A tryptophan sits among arginines in a loop of the DUF488 domain-containing protein from Avibacterium avium. That loop, with nearby helices rich in basic residues, forms the site for a helical minibinder of 94 residues. All structures and outcomes here are computed, so each statement about binding is a prediction and not a measurement.

The target sequence is: MRFTVKRIYDKDFSQNDFRVLLDRLWPRGVSKLNAHITLWEKELSPSSELRKRYHRAEMPYSEFAQQYTQELTQNTELVQDFLQKIANQNEVVLITAVKDIAHSHVPILLKMLENDLNR

The starting binder is: NEEEKKEKEEKELLKYLKFIIKFYKEFGSSFEGAEEAIKELEEIKKEFYKDKDVNKKYLIISDVADEFLSKNEKLFFKFLKENDKFDIEIEKEN

Co-folded model of the target and the binder:
Amino acid sequence: MRFTVKRIYDKDFSQNDFRVLLDRLWPRGVSKLNAHITLWEKELSPSSELRKRYHRAEMPYSEFAQQYTQELTQNTELVQDFLQKIANQNEVVLITAVKDIAHSHVPILLKMLENDLNR
Amino acid sequence: NEEEKKEKEEKELLKYLKFIIKFYKEFGSSFEGAEEAIKELEEIKKEFYKDKDVNKKYLIISDVADEFLSKNEKLFFKFLKENDKFDIEIEKEN
């Protein structure tokens, strides 16, 4: 199984992509039907307290990444339920509206998913 | 060009923020924390053009509003469809 990360506003989507939206808020200006989102996994996102602290510049990305990884590790049922939903896919496209993906929650979740699949 | 693209994104986010506030006021009176959420969103709106970081504003708006919108997803999309003031694409029937 392979993961690709894209922004929902990118133009190079394939018709049959298995598309997983990882944001809690629906992206501005995007039609639900035209987006062809296969799964909207809001609950895999960081906790409200952690998001508020990070997005308001109260911690560096490295601390955000550590705490979000800890939240995912402590909530294995959510991660395993997601892995079961995607178990039959060869490729999964992880999607966000966030512009700076490299400093978002997505790379952290991706690393966790890849580690779990290697077990 | 890049300046026009950024201005368009900024205007679209403001329209979305105004809509979220309206939705909160219409349906949020019994939701715990709704009054504080509205207050935070109104402050973001009041100062909207002073902070040019559209991505940061999107994330903060999301953090404030996500629980209420998430729990009321079907109603939110129905409300969007019934309000022609917003330039947001809505799920097409068919």
């Amino acid at each position: 199984m392979r993961f690709t990360v894209k922004r929902i506003y990118d133009k190079d989507f394939s018709q049959n992509d298995f598309r997983v939206l990882l944001d809690r808020l629906w992206p501005r200006g995007v039609s639900k039907l035209n987006a062809h989102i296969t799964l909207w996994e809001k609950e895999l996102s960081p906790s409200s307290e952690l998001r508020k602290r990070y997005h308001r510049a109260e911690m560096p990305y490295s601390e955000f990444a550590q705490q979000y990884t800890q939240e995912l590790t402590q909530n294995t049922e959510l991660v395993q339920d997601f892995l079961q939903k995607i178990a039959n896919q060869n490729e999964v496209v992880l999607i966000t509206a966030v512009k700076d993906i490299a400093h978002s929650h997505v790379p952290i979740l991706l690393k966790m998913l890849e580690n779990d699949l290697n077990r | 060009n890049e300046e026009e693209k950024k201005e368009k994104e900024e205007k679209e986010l403001l329209k979305y923020l105004k809509f979220i506030i309206k939705f909160y006021k219409e349906f949020g009176s019994s939701f715990e924390g709704a009054e504080e959420a509205i207050k935070e969103l109104e402050e973001i709106k009041k100062e909207f053009y002073k902070d040019k970081d559209v991505n940061k504003k999107y994330l903060i708006i999301s953090d404030v509003a996500d629980e209420f919108l998430s729990k009321n997803e079907k109603l939110f999309f129905k409300f969007l469809k019934e309000n022609d003031k917003f330039d947001i694409e809505i799920e097409k029937e068919n």

In the starting model, the binder's first helix lies against target L25, W26 and R28. Its third helix runs past target R24, L25, R51 and H55, and its fourth reaches target K32 and W40.

The first round makes I60Q in the third helix, where the isoleucine only grazes target H55 and R56. The likely effect is that binding gets stronger. The glutamine finds no lasting contact, while binder Y16 gains packing on target W26 and binder E40 loses its salt bridge to target R56. A polar side chain may suit this exposed position, though the contacts do not settle the reason. I60Q is carried forward.

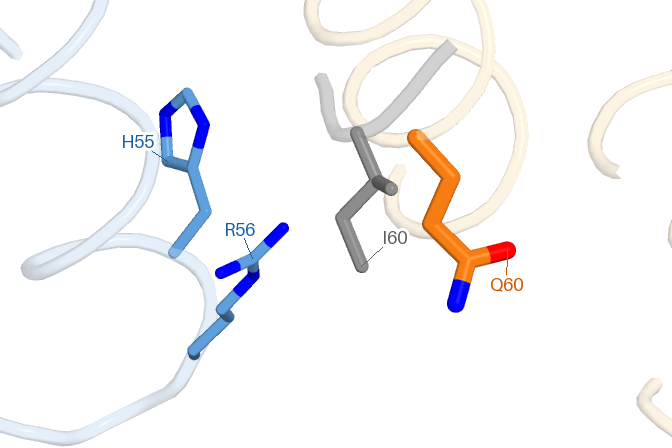
I60Q beside target H55 and R56, with the old side chain in gray, the new one in orange and target residues in blue. In every panel, a dashed line is a polar contact in that particular model; the discussion ignores those that don't recur across predictions.

Next comes Y58F/D66E. Binder Y58 packs against target L25 and A97 and hydrogen-bonds to the L25 backbone, while binder D66 forms salt bridges with target R24 and R51. The predicted affinity, set against the running best, comes out far behind, and the complex cannot be modeled reliably. Removing the hydroxyl or lengthening the acid could each disturb a close polar fit.

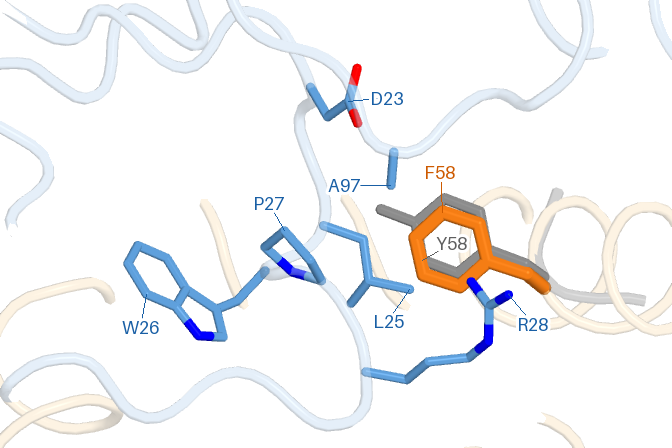
Y58F with target D23, L25, W26, P27, R28 and A97.

E91L changes a fourth-helix glutamate that has no stable contact with the target. With it, the binder is predicted to bind far less tightly, and no dependable pose emerges. The old contacts offer no explanation.

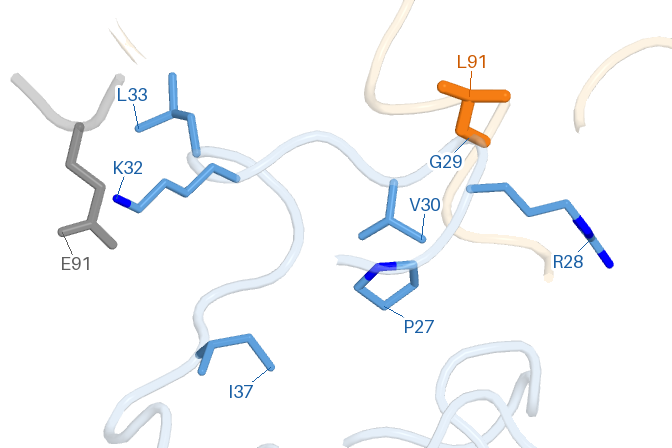
E91L, laid onto the earlier design's pose, with target P27, R28, G29, V30, K32, L33 and I37.

S62W/S70Y enlarges two serines of the third helix. Binder S62 rests on target L25, and S70 just brushes target R24 and K42. Carrying both, the binder is expected to form a much weaker interaction than the running best, with no clear placement on the target. One or both aromatic rings may be too bulky for the space.

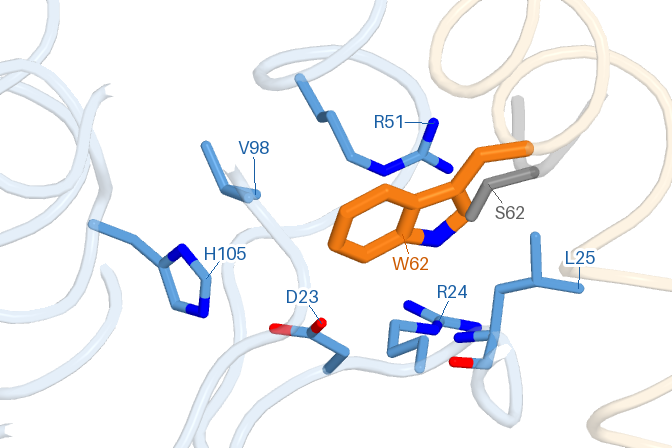
S62W with target D23, R24, L25, R51, V98 and H105.

In N55E/F77E, binder N55 starts out hydrogen-bonded to target R7 and packed against K99, and binder F77 lies on target W26, K32 and W40. The likely effect is that binding gets much weaker, and the pose becomes uncertain. Replacing a ring between tryptophans with a charge is a plausible cause, although the substitutions are not tested separately.

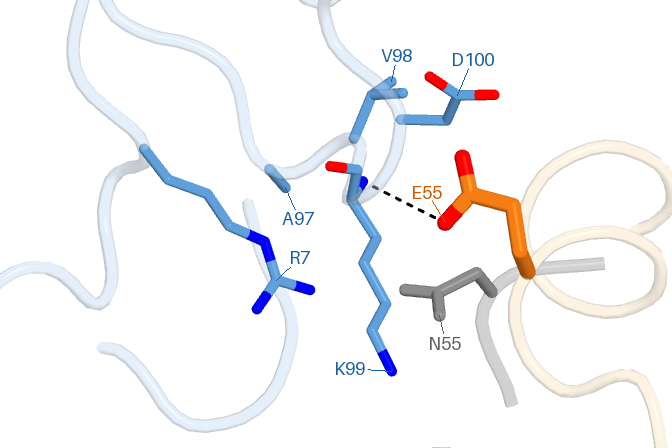
N55E with target R7, A97, V98, K99 and D100.

Y16Q replaces a first-helix tyrosine that packs on target L25, W26 and R28 and hydrogen-bonds to the W26 backbone. The variant's predicted affinity comes out far behind the running best, without a trustworthy pose. Glutamine can still form hydrogen bonds, but it probably lacks the reach and flat surface that the tyrosine offers this loop.

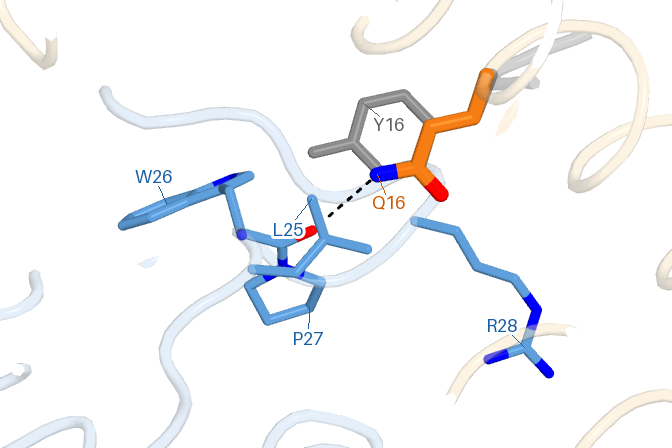
Y16Q with target L25, W26, P27 and R28.

L69Y alters a third-helix leucine at the very edge of contact with target L25. In the model, the binder appears to bind less tightly. The tyrosine does pack on target L25 and W40, but binder E9 loses its salt bridge to target R28 and binder Y16 leaves target W26. The larger ring may win its contacts by displacing the first helix.

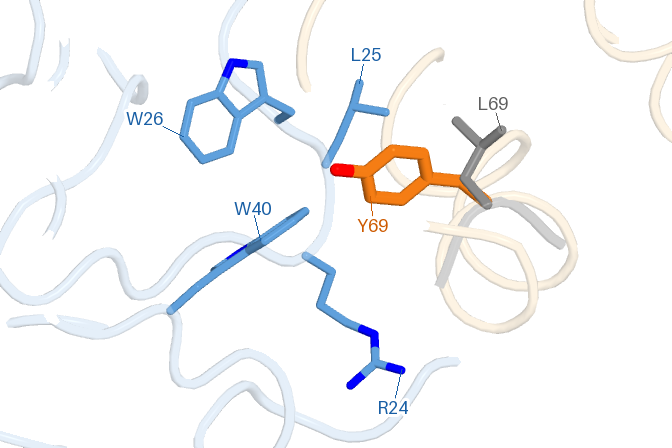
L69Y with target R24, L25, W26 and W40.

N83Q lengthens a fourth-helix asparagine that makes no persistent contact. The binder now forms a predicted interaction much stronger than that of the running best. The glutamine packs on target W26 and hydrogen-bonds to its backbone, suggesting that the extra methylene brings the amide within reach. The pose also shifts: binder E67 gains a salt bridge to target K52, while binder E9 and L13 no longer pack on target R28. N83Q is kept, and this pose becomes the reference.

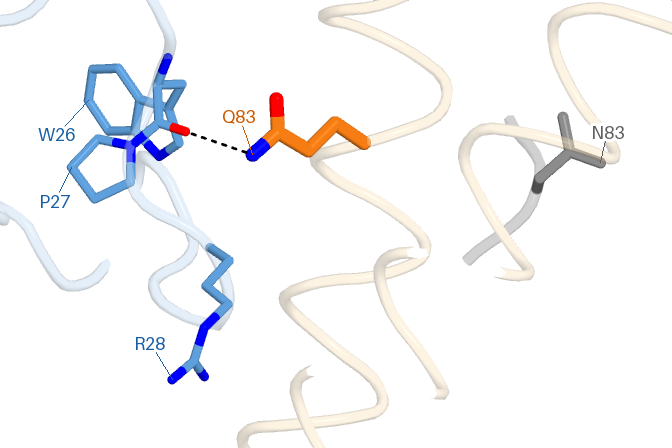
N83Q with target W26, P27 and R28, the old binder laid onto the new pose.

D63E/A65G returns to the third helix. Binder D63 forms a salt bridge with target R51, hydrogen-bonds to H55 and packs on K52 and H55, whereas binder A65 lightly touches target L25. The likely effect is much weaker binding, with no reliable model of the complex. The longer acid may overshoot its partners, or glycine may loosen the helix.

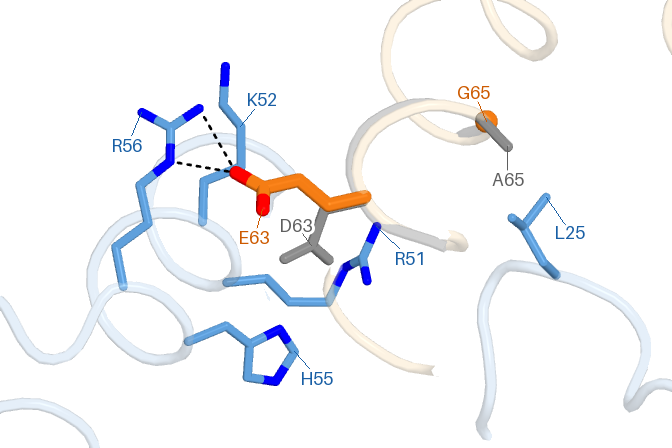
D63E/A65G with target L25, R51, K52, H55 and R56.

E12W replaces a first-helix glutamate that forms a salt bridge with target R28. The computed affinity comes out behind the running best. Tryptophan can stack against arginine, but here it finds no steady partner. Binder L13 regains packing on target R28, which apparently does not make up for the lost charge pair.

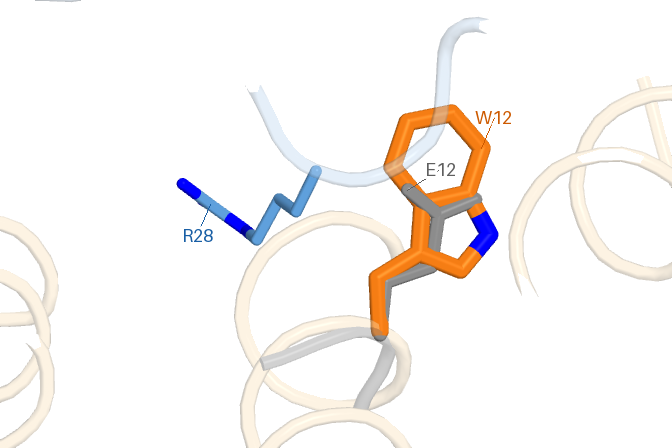
E12W beside target R28.

E67L/E91M exchanges two acids for nonpolar residues. Binder E67 pairs with target K52, and in the current pose binder E91 packs on target V30, S31 and N34, hydrogen-bonding to S31 and N34. The binder is predicted to bind far less tightly. The leucine settles against target S48 and E49, the methionine holds no contact, and binder Q83 stops packing on target W26. Neither new side chain can replace the polar bonds, which probably accounts for the loss.

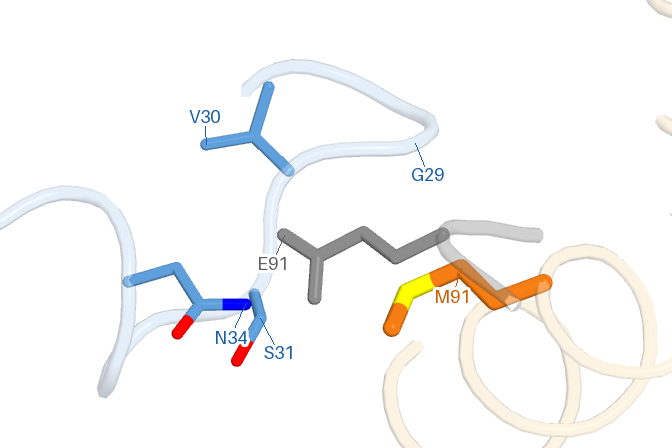
E91M with target G29, V30, S31 and N34.

D87T changes a fourth-helix aspartate that packs on target G29 and V30 and hydrogen-bonds to the G29 backbone. The modeled interaction roughly matches that of the running best. Threonine loses the hydrogen bond but extends its packing to target S31, while binder I90 and E91 give up some hold on the loop. Gains and losses seem to cancel, and D87 stays.

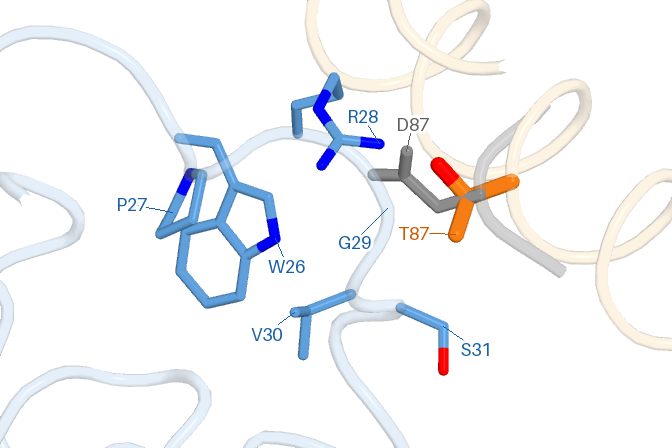
D87T with target W26, P27, R28, G29, V30 and S31.

N55E/S62E adds two acids to the third helix. At this stage binder N55 packs on target K99, and binder S62 scarcely meets target L25. The likely effect is that binding gets stronger. Binder E55 forms a salt bridge with target R7 and a hydrogen bond to the K99 backbone. Binder E62 packs on target L25 and pairs with R51, despite lying near the like charge of target D23.

Both acids plausibly benefit from the basic surface, and both are carried forward. The result also points to F77E as the earlier liability in N55E/F77E, although the pose has changed since then.

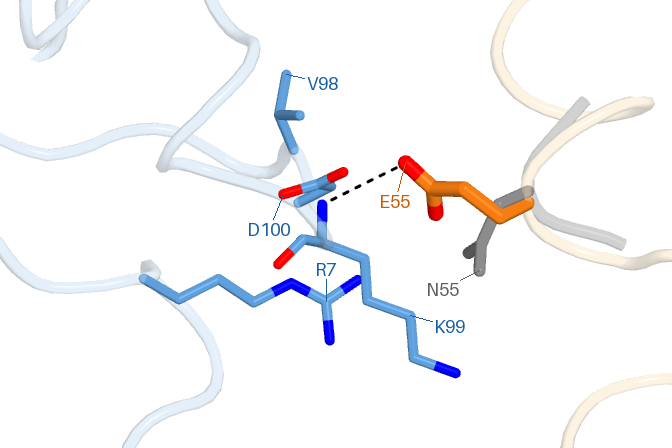
N55E with target R7, V98, K99 and D100.

E62R/D66N alters that new E62, still beside target D23, L25 and R51, together with binder D66, which bridges target R24 and R51, packs on L25 and hydrogen-bonds to S48. The predicted affinity comes out far behind the running best, and no convincing pose is found. Arginine might pair with target D23, but reversing one charge and erasing another probably leaves the target's arginines poorly matched.

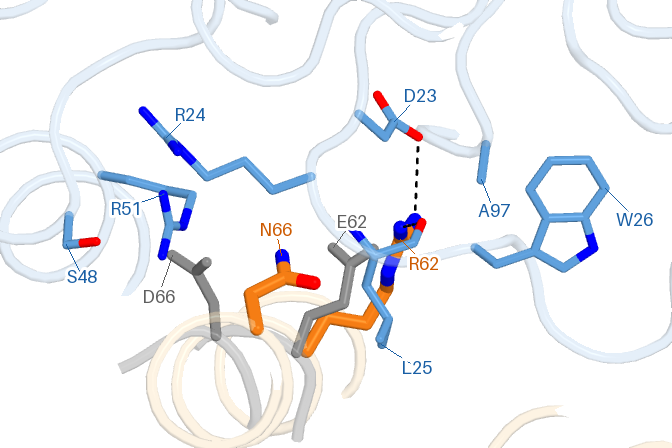
E62R/D66N with target D23, R24, L25, W26, S48, R51 and A97.

Y58Q/D66N neutralizes the same aspartate and replaces binder Y58, which now lies on target R28 and A97. The binder is expected to bind far less tightly, again without a well-defined pose. The recurrence of D66N suggests that this charge matters, but the lost ring could also be responsible.

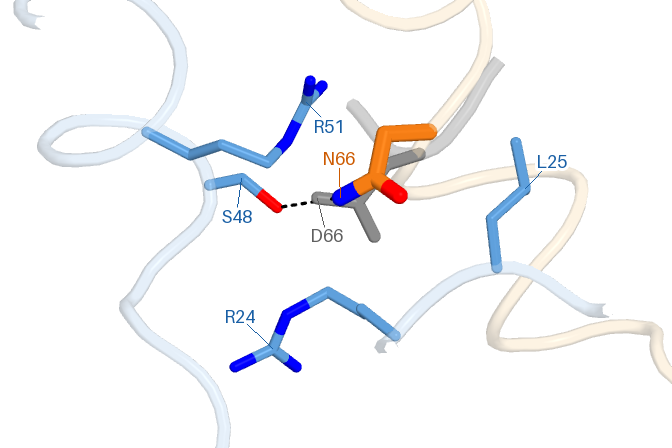
D66N with target R24, L25, S48 and R51.

Y24F/E26K changes two residues in the binder's first helix, neither in regular contact with the target. Carrying them, the binder forms a predicted interaction stronger than that of the running best. The new side chains also stay clear of the target. Elsewhere, binder Q60 gains a hydrogen bond to the target H55 backbone and binder S70 to target R24, while binder E62 loses its salt bridge to target R51 and binder D66 its bond to target S48. The effect is presumably indirect, and both substitutions are kept.

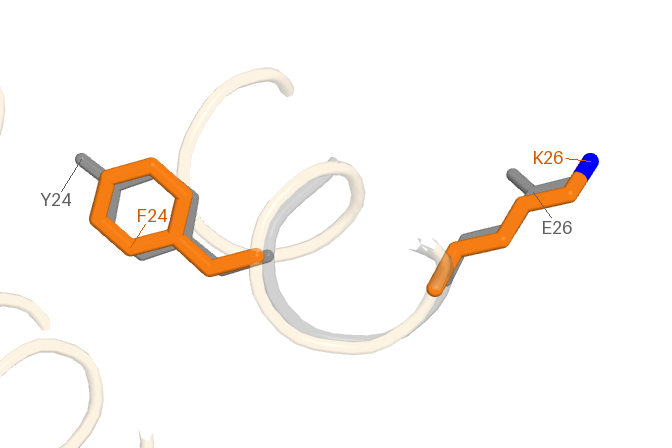
Y24F/E26K, with no target residue close enough to be drawn.

The best design overall carries Y24F/E26K/N55E/I60Q/S62E/N83Q. It has a confidently modeled interface and is predicted to bind far more strongly than the starting binder.

Its sequence is: NEEEKKEKEEKELLKYLKFIIKFFKKFGSSFEGAEEAIKELEEIKKEFYKDKDVEKKYLQIEDVADEFLSKNEKLFFKFLKEQDKFDIEIEKEN

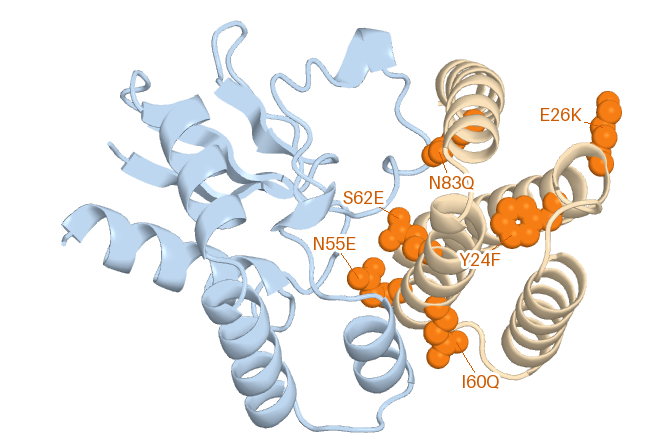
The final complex, with the target in pale blue, the binder in pale orange and side chains that differ from the start as orange spheres.

Against this target, the predictions favor an acidic third helix facing the basic residues. Binder D63 and D66 engage target R51 and R24, binder E67 pairs with target K52, and binder E55 and E62 lie against target K99 and L25. Aspartate is the safer choice at 63 and 66, though it was only ever changed alongside another residue.

Along the target loop, the predictions favor polar side chains that reach the backbone: binder Q83 at target W26, D87 at G29 and E91 at S31. Glutamine at 83 gives the largest predicted gain from a single substitution, while position 87 also tolerates threonine. Tyrosines at binder positions 16 and 58 cover target R28, and binder F76 and L80 supply nonpolar packing on target W40.

The models discourage removing those tyrosines, putting nonpolar residues at binder position 91, and stripping acids from the third helix. Large aromatics introduced at 12, at 69, or at 62 and 70 together are also predicted to weaken binding. Each substitution is best judged across the whole interface, since a new contact in one place can cost others elsewhere.